The target is a DUF5615 family PIN-like protein from Cyclobacteriaceae.

Target sequence: MKILIDENLSWRIKKYFVNTIDEIKHVSDVKLLNSPDQDIWNWAKNHKYDILTKDTDFYFLSSFYGCPPKIIRLNVGNLSTNLIVEKIFINFDTIESFLNQKDDCYLDIF

Starting antibody Fv, numbered sequentially along each chain: VH: QVQLQESGPGLVKPSETLSLTCAVSGYSIIGGRKWGWIRQPPGKGLEWIGSIIDGGITLYNPSLKSRVTISVDTSKNQFSLKLSSVTAADTAVYYCAGVDEDSLMFGNWGQGTLVTVSS VL: QSVLTQPPSVSAAPGQKVTISCSGSSSNIGAFLVSWYQQLPGTAPKKLIYDNSERPSGIPDRFSGSKSGTSATLGITGLQTGDEADYYCGTIEGYTTIVFGGGTKLEIK

Backbone model:
């Protein structure tokens, strides 16, 4: 499991997953901060990362091109970083199952 | 300064329902935190009962899940615990608690209230 | 039986140091961040350490925490009579469950 966190989520999320996710990076770790969505998409595809994001930026890219990369969207409001992590925790089995399947390219978490 | 205070009956009869309320002051209960209940039998350790998370999602200790309900009353800024079919083994000090923004574990605790299950 | 194993008690003299162990598994301590709580007699638990080794504001640096593999350790140096309390480790298990150790009674002799 290799996850790239989009800029609309805090890099502070990473510490909660260092022992449960093989590789987790934030767009700031790979010089993609403030980059166009297409550049983030292409980087994720080329490096075999899937994208974790809070908004709908990648929906149309996923619809037109499919996967890889797979897109995990957290459909949450202005939650604290800790509560965002709790939402990921509650849905972790669903996320892991989604990432391991070949049929679906876009997951919306409420 | 978030403060939590438990309230409810201190004596409950066997087979009845234990019902407690936690009043929260200094923070909105719908402000995006996790809230929960922990109990401690006299002279024994801490046992997590369950939590309620933003949006009303509940998580319960598997050993208690069939008997536990945690709910929120947003108009009173309170959350509650109901534990059904109690026995003497449910005698404990009951704490309500909140998770602060710095951690995923409980940081703000109420003072605790003793509930005795006795005929 | 507690999911996390702690010694039932430890003792030391004032001014000395003590460590309190907490042994778990890959599904709890091995995967998730550990917290420690101090419970003084007749009071609610108080957060002493979070995120394995971080101290909340107001906790002196003679309290320290660490984690290695599936075990966590609380260290207390410069022991004072006011440190006589029960100490609990706690963490997440399986993403959605909260678990505690059985507690360790610290006696200052």

All structures and binding changes here are computed predictions, unconfirmed by measurement.

What do VH L59→W and VL Y95→A do to predicted affinity?

Result: They lower it sharply, so the starting design remains the reference, the best so far. VH L59 rested against target I90, and VL Y95 against target T20, F89 and F92. The variant cannot be placed reliably; losing the tyrosine ring or forcing in tryptophan could each disrupt this largely hydrophobic patch.

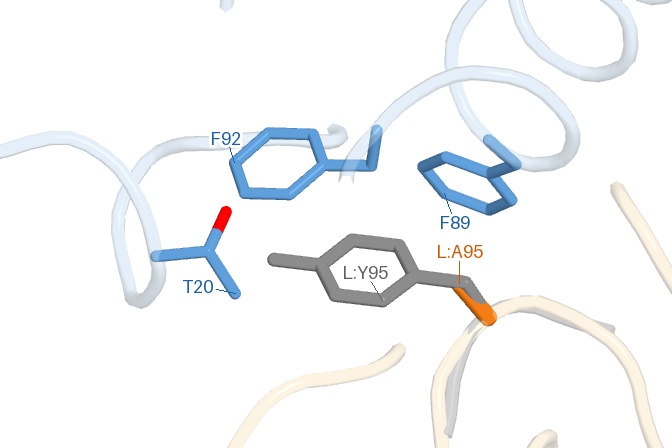
VL Y95→A overlaid on the reference pose near target T20, F89 and F92, with the old side chain gray, the new one orange and target residues blue. Only one of the repeated predictions is pictured each time, with dashes for its possible hydrogen bonds; the text counts only contacts that most of the models share.

After VH I53→R and VH L104→M, is the binder expected to attach better?

Result: No, far less well. In CDR-H3, methionine keeps leucine's contacts with target Y16, N82, V85, E86 and F89. In CDR-H2, arginine replaces a marginal contact with a salt bridge to target E86, but also approaches the positive K87. That repulsion may outweigh the bridge and the backbone hydrogen bonds gained elsewhere.

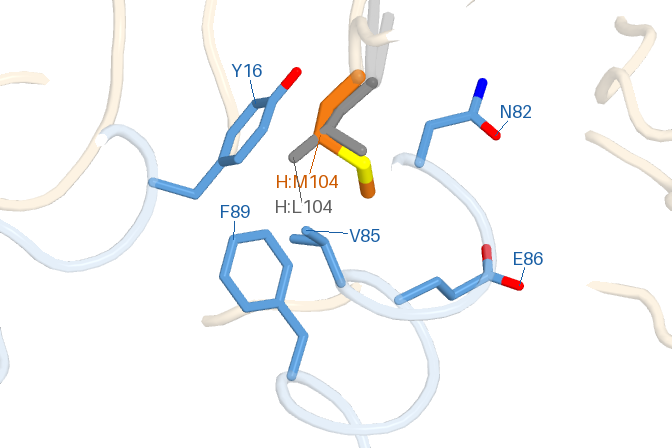
VH L104→M with target Y16, N82, V85, E86 and F89.

In the model, do VL A31→L and VL D51→E tighten or loosen the complex?

Result: They loosen it greatly, leaving its arrangement uncertain. VL A31 only grazed target N19 and T20, while VL D51 formed a salt bridge with target K15. Glutamate preserves the charge, so the extra length at either position may be the problem.

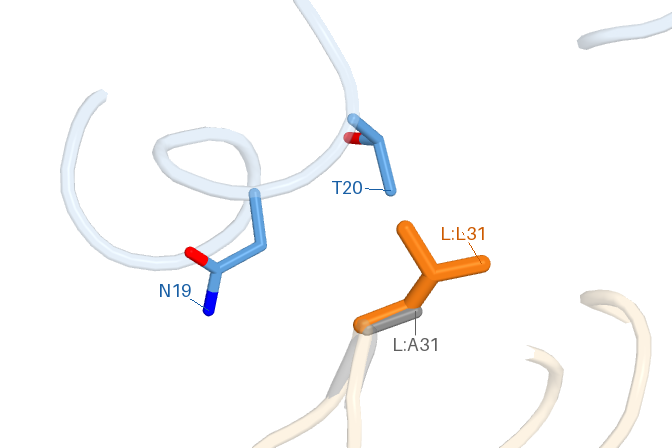
VL A31→L overlaid on the reference pose near target N19 and T20.

How do VH L104→E and VL D51→F affect the computed favourability of binding?

Result: It falls steeply, and no dependable pose emerges. Glutamate would put a negative charge among target Y16, V85 and F89, beside the acidic E86. Phenylalanine cannot form the salt bridge to target K15. Either mismatch could be responsible.

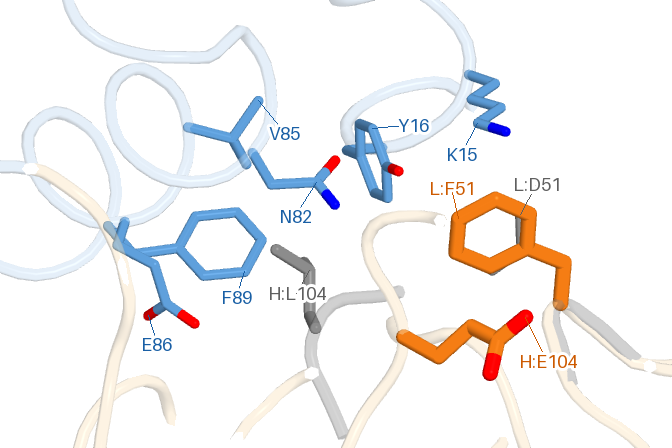
VH L104→E and VL D51→F overlaid on the reference pose near target K15, Y16, E86 and F89.

Are VH L104→F and VL L33→V bad news for binding?

Result: Yes, predicted binding suffers badly, and the binder's placement is unclear. Both leucines touched target Y16. Enlarging one and shortening the other keeps them hydrophobic but may spoil the fit around that ring.

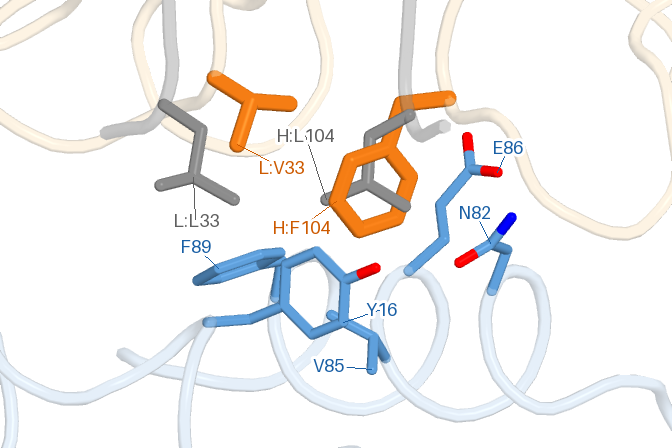
VH L104→F and VL L33→V with target Y16, V85 and F89.

True or false: a variant with VH L104→F and VL Y95→R would outperform the reference.

Result: False, it is predicted to underperform. This time phenylalanine settles into leucine's site, though without touching target N82. Arginine, in CDR-L3, keeps target F89 and F92, gives up T20 and gains a salt bridge to D93. Meanwhile VH K34 no longer nestles against target E86. The new bridge apparently cannot offset the changes in fit.

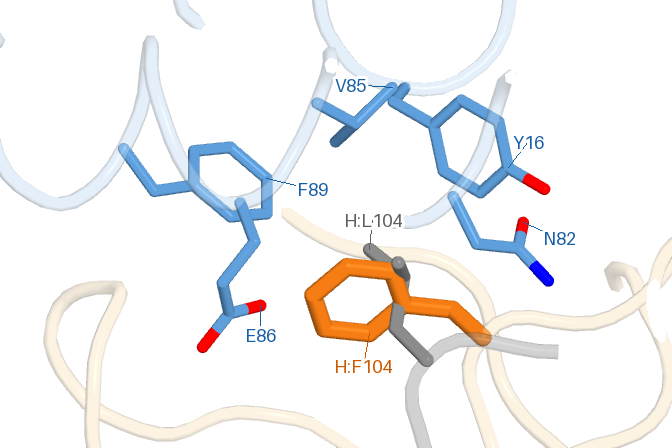
VH L104→F with target Y16, N82, V85, E86 and F89.

What happens to predicted affinity with VH I57→D and VL L33→Y?

Result: It drops heavily, with no trustworthy model of the complex. VH I57 lay at the fringe of target K87 and I90. Aspartate might suit the lysine but not the isoleucine, and tyrosine at VL 33 may crowd target Y16.

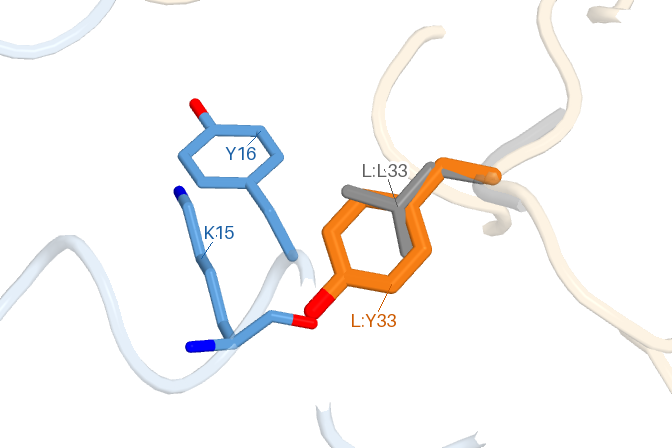
VL L33→Y overlaid on the reference pose near target K15 and Y16.

Does the modelled binder attach better with VH L104→R and VL Y95→L?

Result: No, much less well, and its position is unresolved. Arginine would bring charge into a mostly hydrophobic site, which nearby target E86 may not compensate. Leucine also removes the aromatic ring that met target F89 and F92.

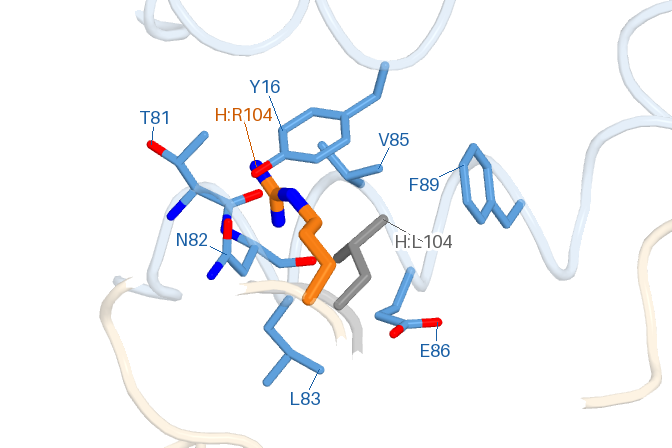
VH L104→R overlaid on the reference pose near target Y16, V85, E86 and F89.

Do VH L104→I and VL Y95→I make the modelled complex tighter or looser?

Result: Much looser, with no convincing pose. Both replaced residues touched target F89. Isoleucine is hydrophobic, but branches closer to the backbone than leucine and lacks tyrosine's flat face, suggesting that shape matters at one or both sites.

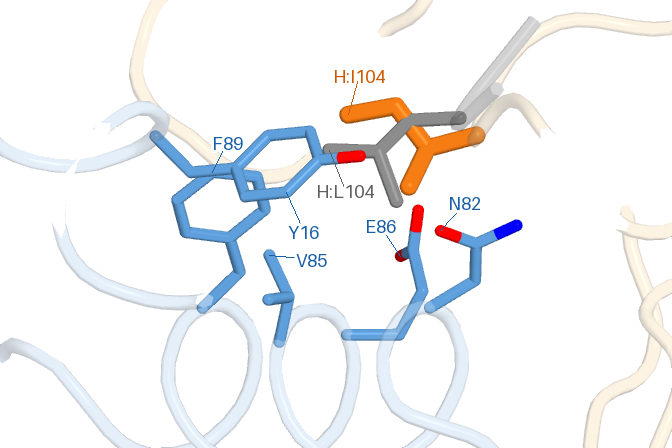
VH L104→I with target Y16, N82, V85, E86 and F89.

Does binding become more favourable with VH L59→Y and VH D102→P?

Result: No, its computed favourability goes down. Tyrosine retains the contact with target I90, which VH I57 now joins. Proline gains a backbone hydrogen bond to target Y16, previously only brushed, but neighbouring VH E101 loses its backbone bond to target N82. Proline's rigidity may reshape CDR-H3 unhelpfully.

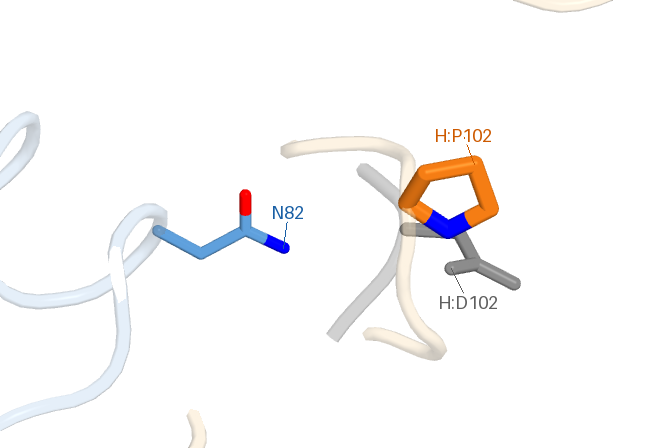
VH D102→P with target N82.

Do VH I53→F and VH D100→G spell trouble for binding?

Result: No, predicted binding rises, and this variant becomes the reference. Phenylalanine lies against target L83 and E86, which isoleucine scarcely reached. Glycine makes a backbone hydrogen bond to target N82, while VH E101 loses its own and meets target S80. VH D54 also reaches target L79, and VL L33 reaches target K15. A fuller hydrophobic surface and a more pliable loop may both help.

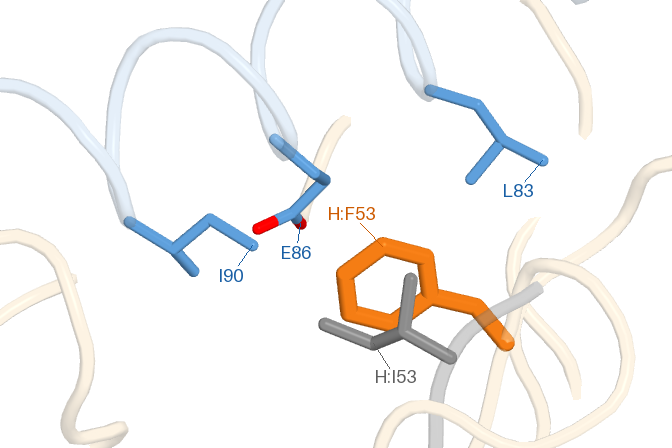
VH I53→F with target L83, E86 and I90.

True or false: adding VH G32→A and VH G100→R would beat the reference.

Result: False, predicted binding is far weaker and the pose is uncertain. These glycines made backbone hydrogen bonds to target S80 and N82, respectively. Side chains could obstruct that close approach or restrict the loop shapes it needs.

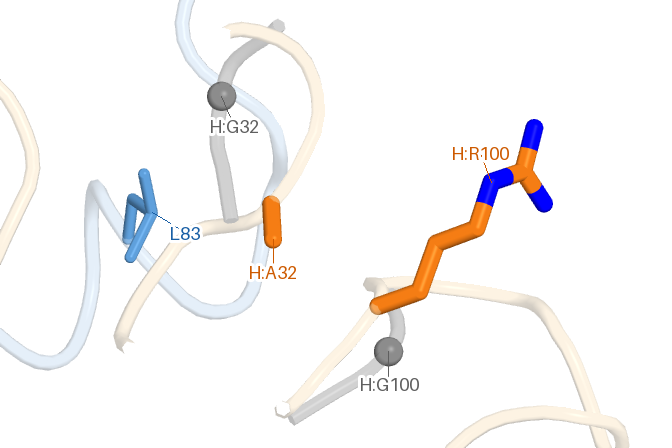
VH G32→A and VH G100→R overlaid on the reference pose near target L83.

What do VH E101→H and VH L104→Y do to expected affinity?

Result: They reduce it greatly, and the model finds no reliable fit. VH E101 touched target S80. Histidine changes the shape and charge there, while tyrosine brings bulk and a hydroxyl into leucine's site beside target V85; either may unsettle CDR-H3.

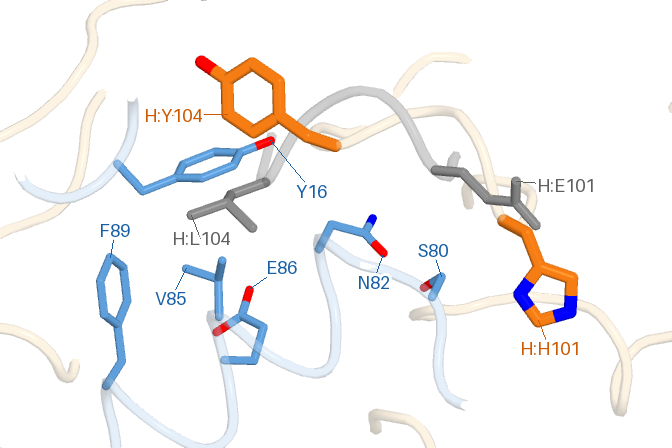
VH E101→H and VH L104→Y overlaid on the reference pose near target Y16, S80 and V85.

After VL F32→H and VL Y95→H, is attachment predicted to improve?

Result: Yes, it improves, and both mutations join the reference. Both histidines keep target F89 and let go of T20. VL H95 also retains target F92 and adds a hydrogen bond to D93. Elsewhere, VH F53 gains target I90 and VL T96 gains F89, while VH E101 leaves S80. Compact polar rings seem to suit this boundary between aromatic and acidic residues.

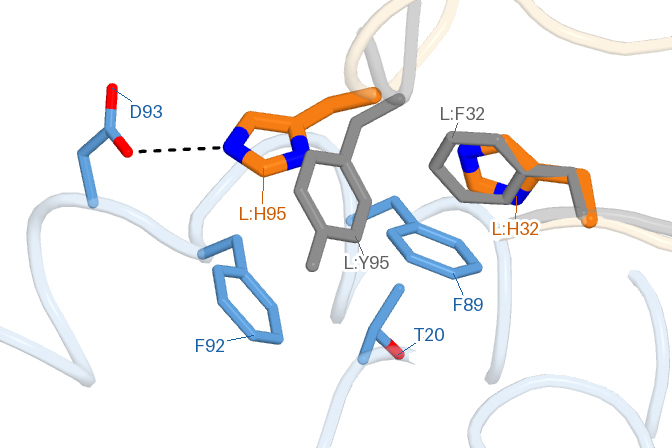
VL Y95→H and VL F32→H with target T20, F89, F92 and D93.

In the model, do VH L104→P and VL H95→Y tighten or loosen the complex?

Result: They loosen it substantially. Proline keeps target Y16 but loses N82, V85 and E86, and VH D102 loses its backbone hydrogen bond to Y16. Restoring tyrosine removes the bond to target D93, and VL T96 slips off target F89. Both CDR3 loops appear to lose grip.

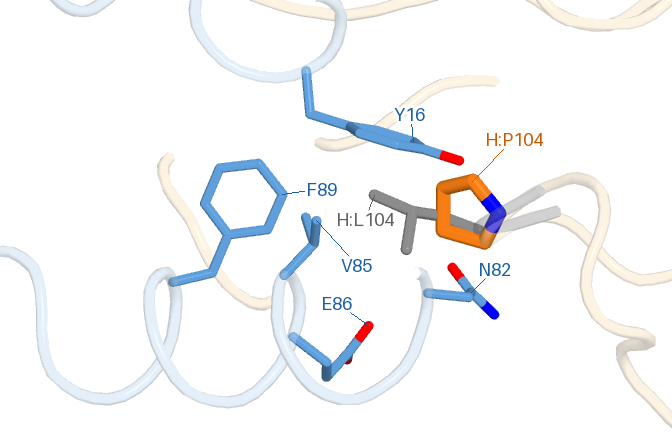
VH L104→P with target Y16, N82, V85, E86 and F89.

How does computed binding favourability respond to VH S103→L and VL H95→Y?

Result: It goes down. Leucine trades a backbone hydrogen bond to target N82 for close contact with Y16 and N82. The VL H95 bond to target D93 and the VL T96 contact with F89 again disappear, as does VH D54's salt bridge to target K87. With tyrosine common to both trials, the milder decline suggests that VH L104→P costs more than VH S103→L.

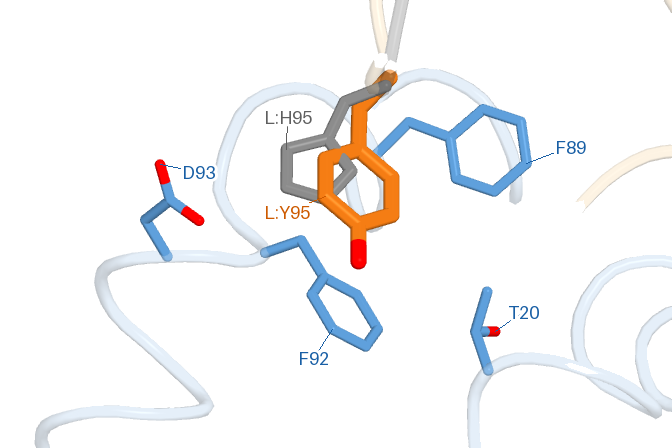
VL H95→Y with target T20, F89, F92 and D93.

Are VH F53→Y and VH I57→V bad news for binding?

Result: Yes, predicted binding suffers. Tyrosine keeps target L83 and E86 but loses K87 and I90, while valine only skims I90. VH K34 and VH L104 draw back from target E86, and VH D54 from L79. The added hydroxyl or the shorter valine may shift how CDR-H2 sits on the target helix.

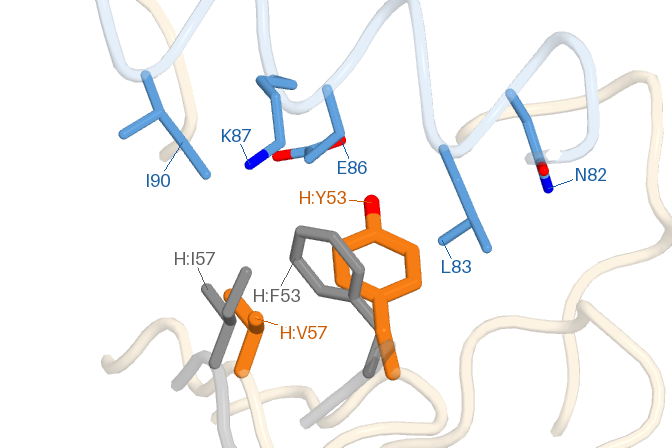
VH F53→Y and VH I57→V with target L83, E86, K87 and I90.

True or false: a variant with VH L59→K and VH S103→Q would outperform the reference.

Result: False, it is predicted to do far worse. Lysine still touches target I90, and glutamine keeps the backbone hydrogen bond to target N82 while adding another to Y16. The contacts do not explain the loss, though placing a charge against I90 could be costly.

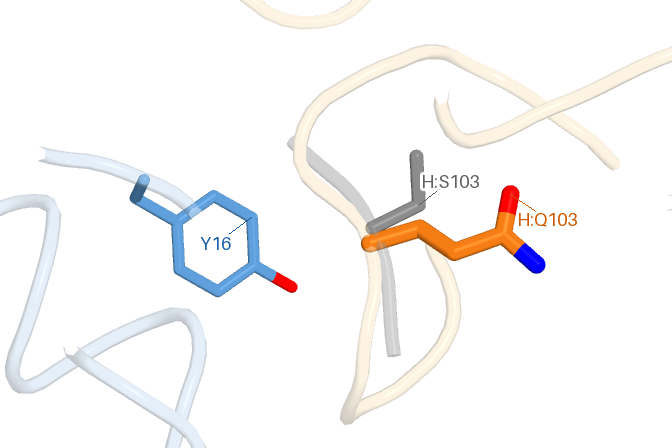
VH S103→Q with target Y16.

The best design overall carries VH I53→F, VH D100→G, VL F32→H and VL Y95→H. It is predicted to bind better than the starting design, and its interface is modelled with confidence.

Final sequences: VH: QVQLQESGPGLVKPSETLSLTCAVSGYSIIGGRKWGWIRQPPGKGLEWIGSIFDGGITLYNPSLKSRVTISVDTSKNQFSLKLSSVTAADTAVYYCAGVGEDSLMFGNWGQGTLVTVSS VL: QSVLTQPPSVSAAPGQKVTISCSGSSSNIGAHLVSWYQQLPGTAPKKLIYDNSERPSGIPDRFSGSKSGTSATLGITGLQTGDEADYYCGTIEGHTTIVFGGGTKLEIK

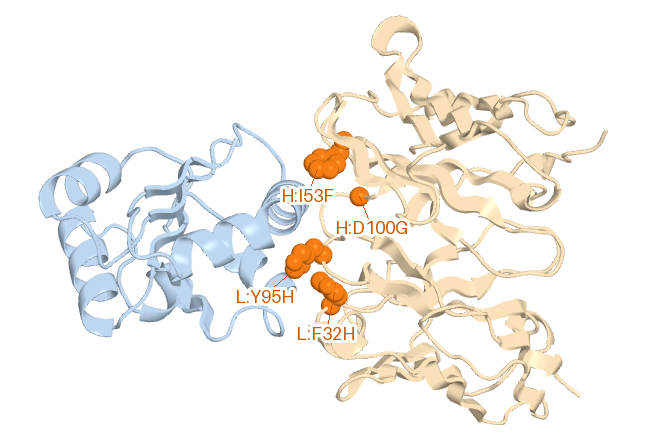
The whole final complex, with the target pale blue, the binder pale orange and side chains that differ from the start as orange spheres.

The predictions favor well-fitted hydrophobic side chains along the target's helices: leucine at VH 104 against target Y16 and V85, phenylalanine at VH 53 across target L83 to I90, and leucines at VH 59 and VL 33 against target I90 and Y16, respectively. Histidines at VL 32 and VL 95 suit target F89, with the latter also bonding to D93. Around these, VH K34, VH D54 and VL D51 supply opposite charges to target E86, K87 and K15. CDR-H3 makes backbone hydrogen bonds to target N82 and Y16, apparently helped by small residues at VH 100 and VH 103.

The predictions argue against replacing VH L104, since every variant that did so fared worse. They also discourage charge against hydrophobic patches, positive charge near target K87, proline in CDR-H3, and side chains at VH G32 or VH G100. Because mutations came in pairs, these preferences for individual positions remain inferences.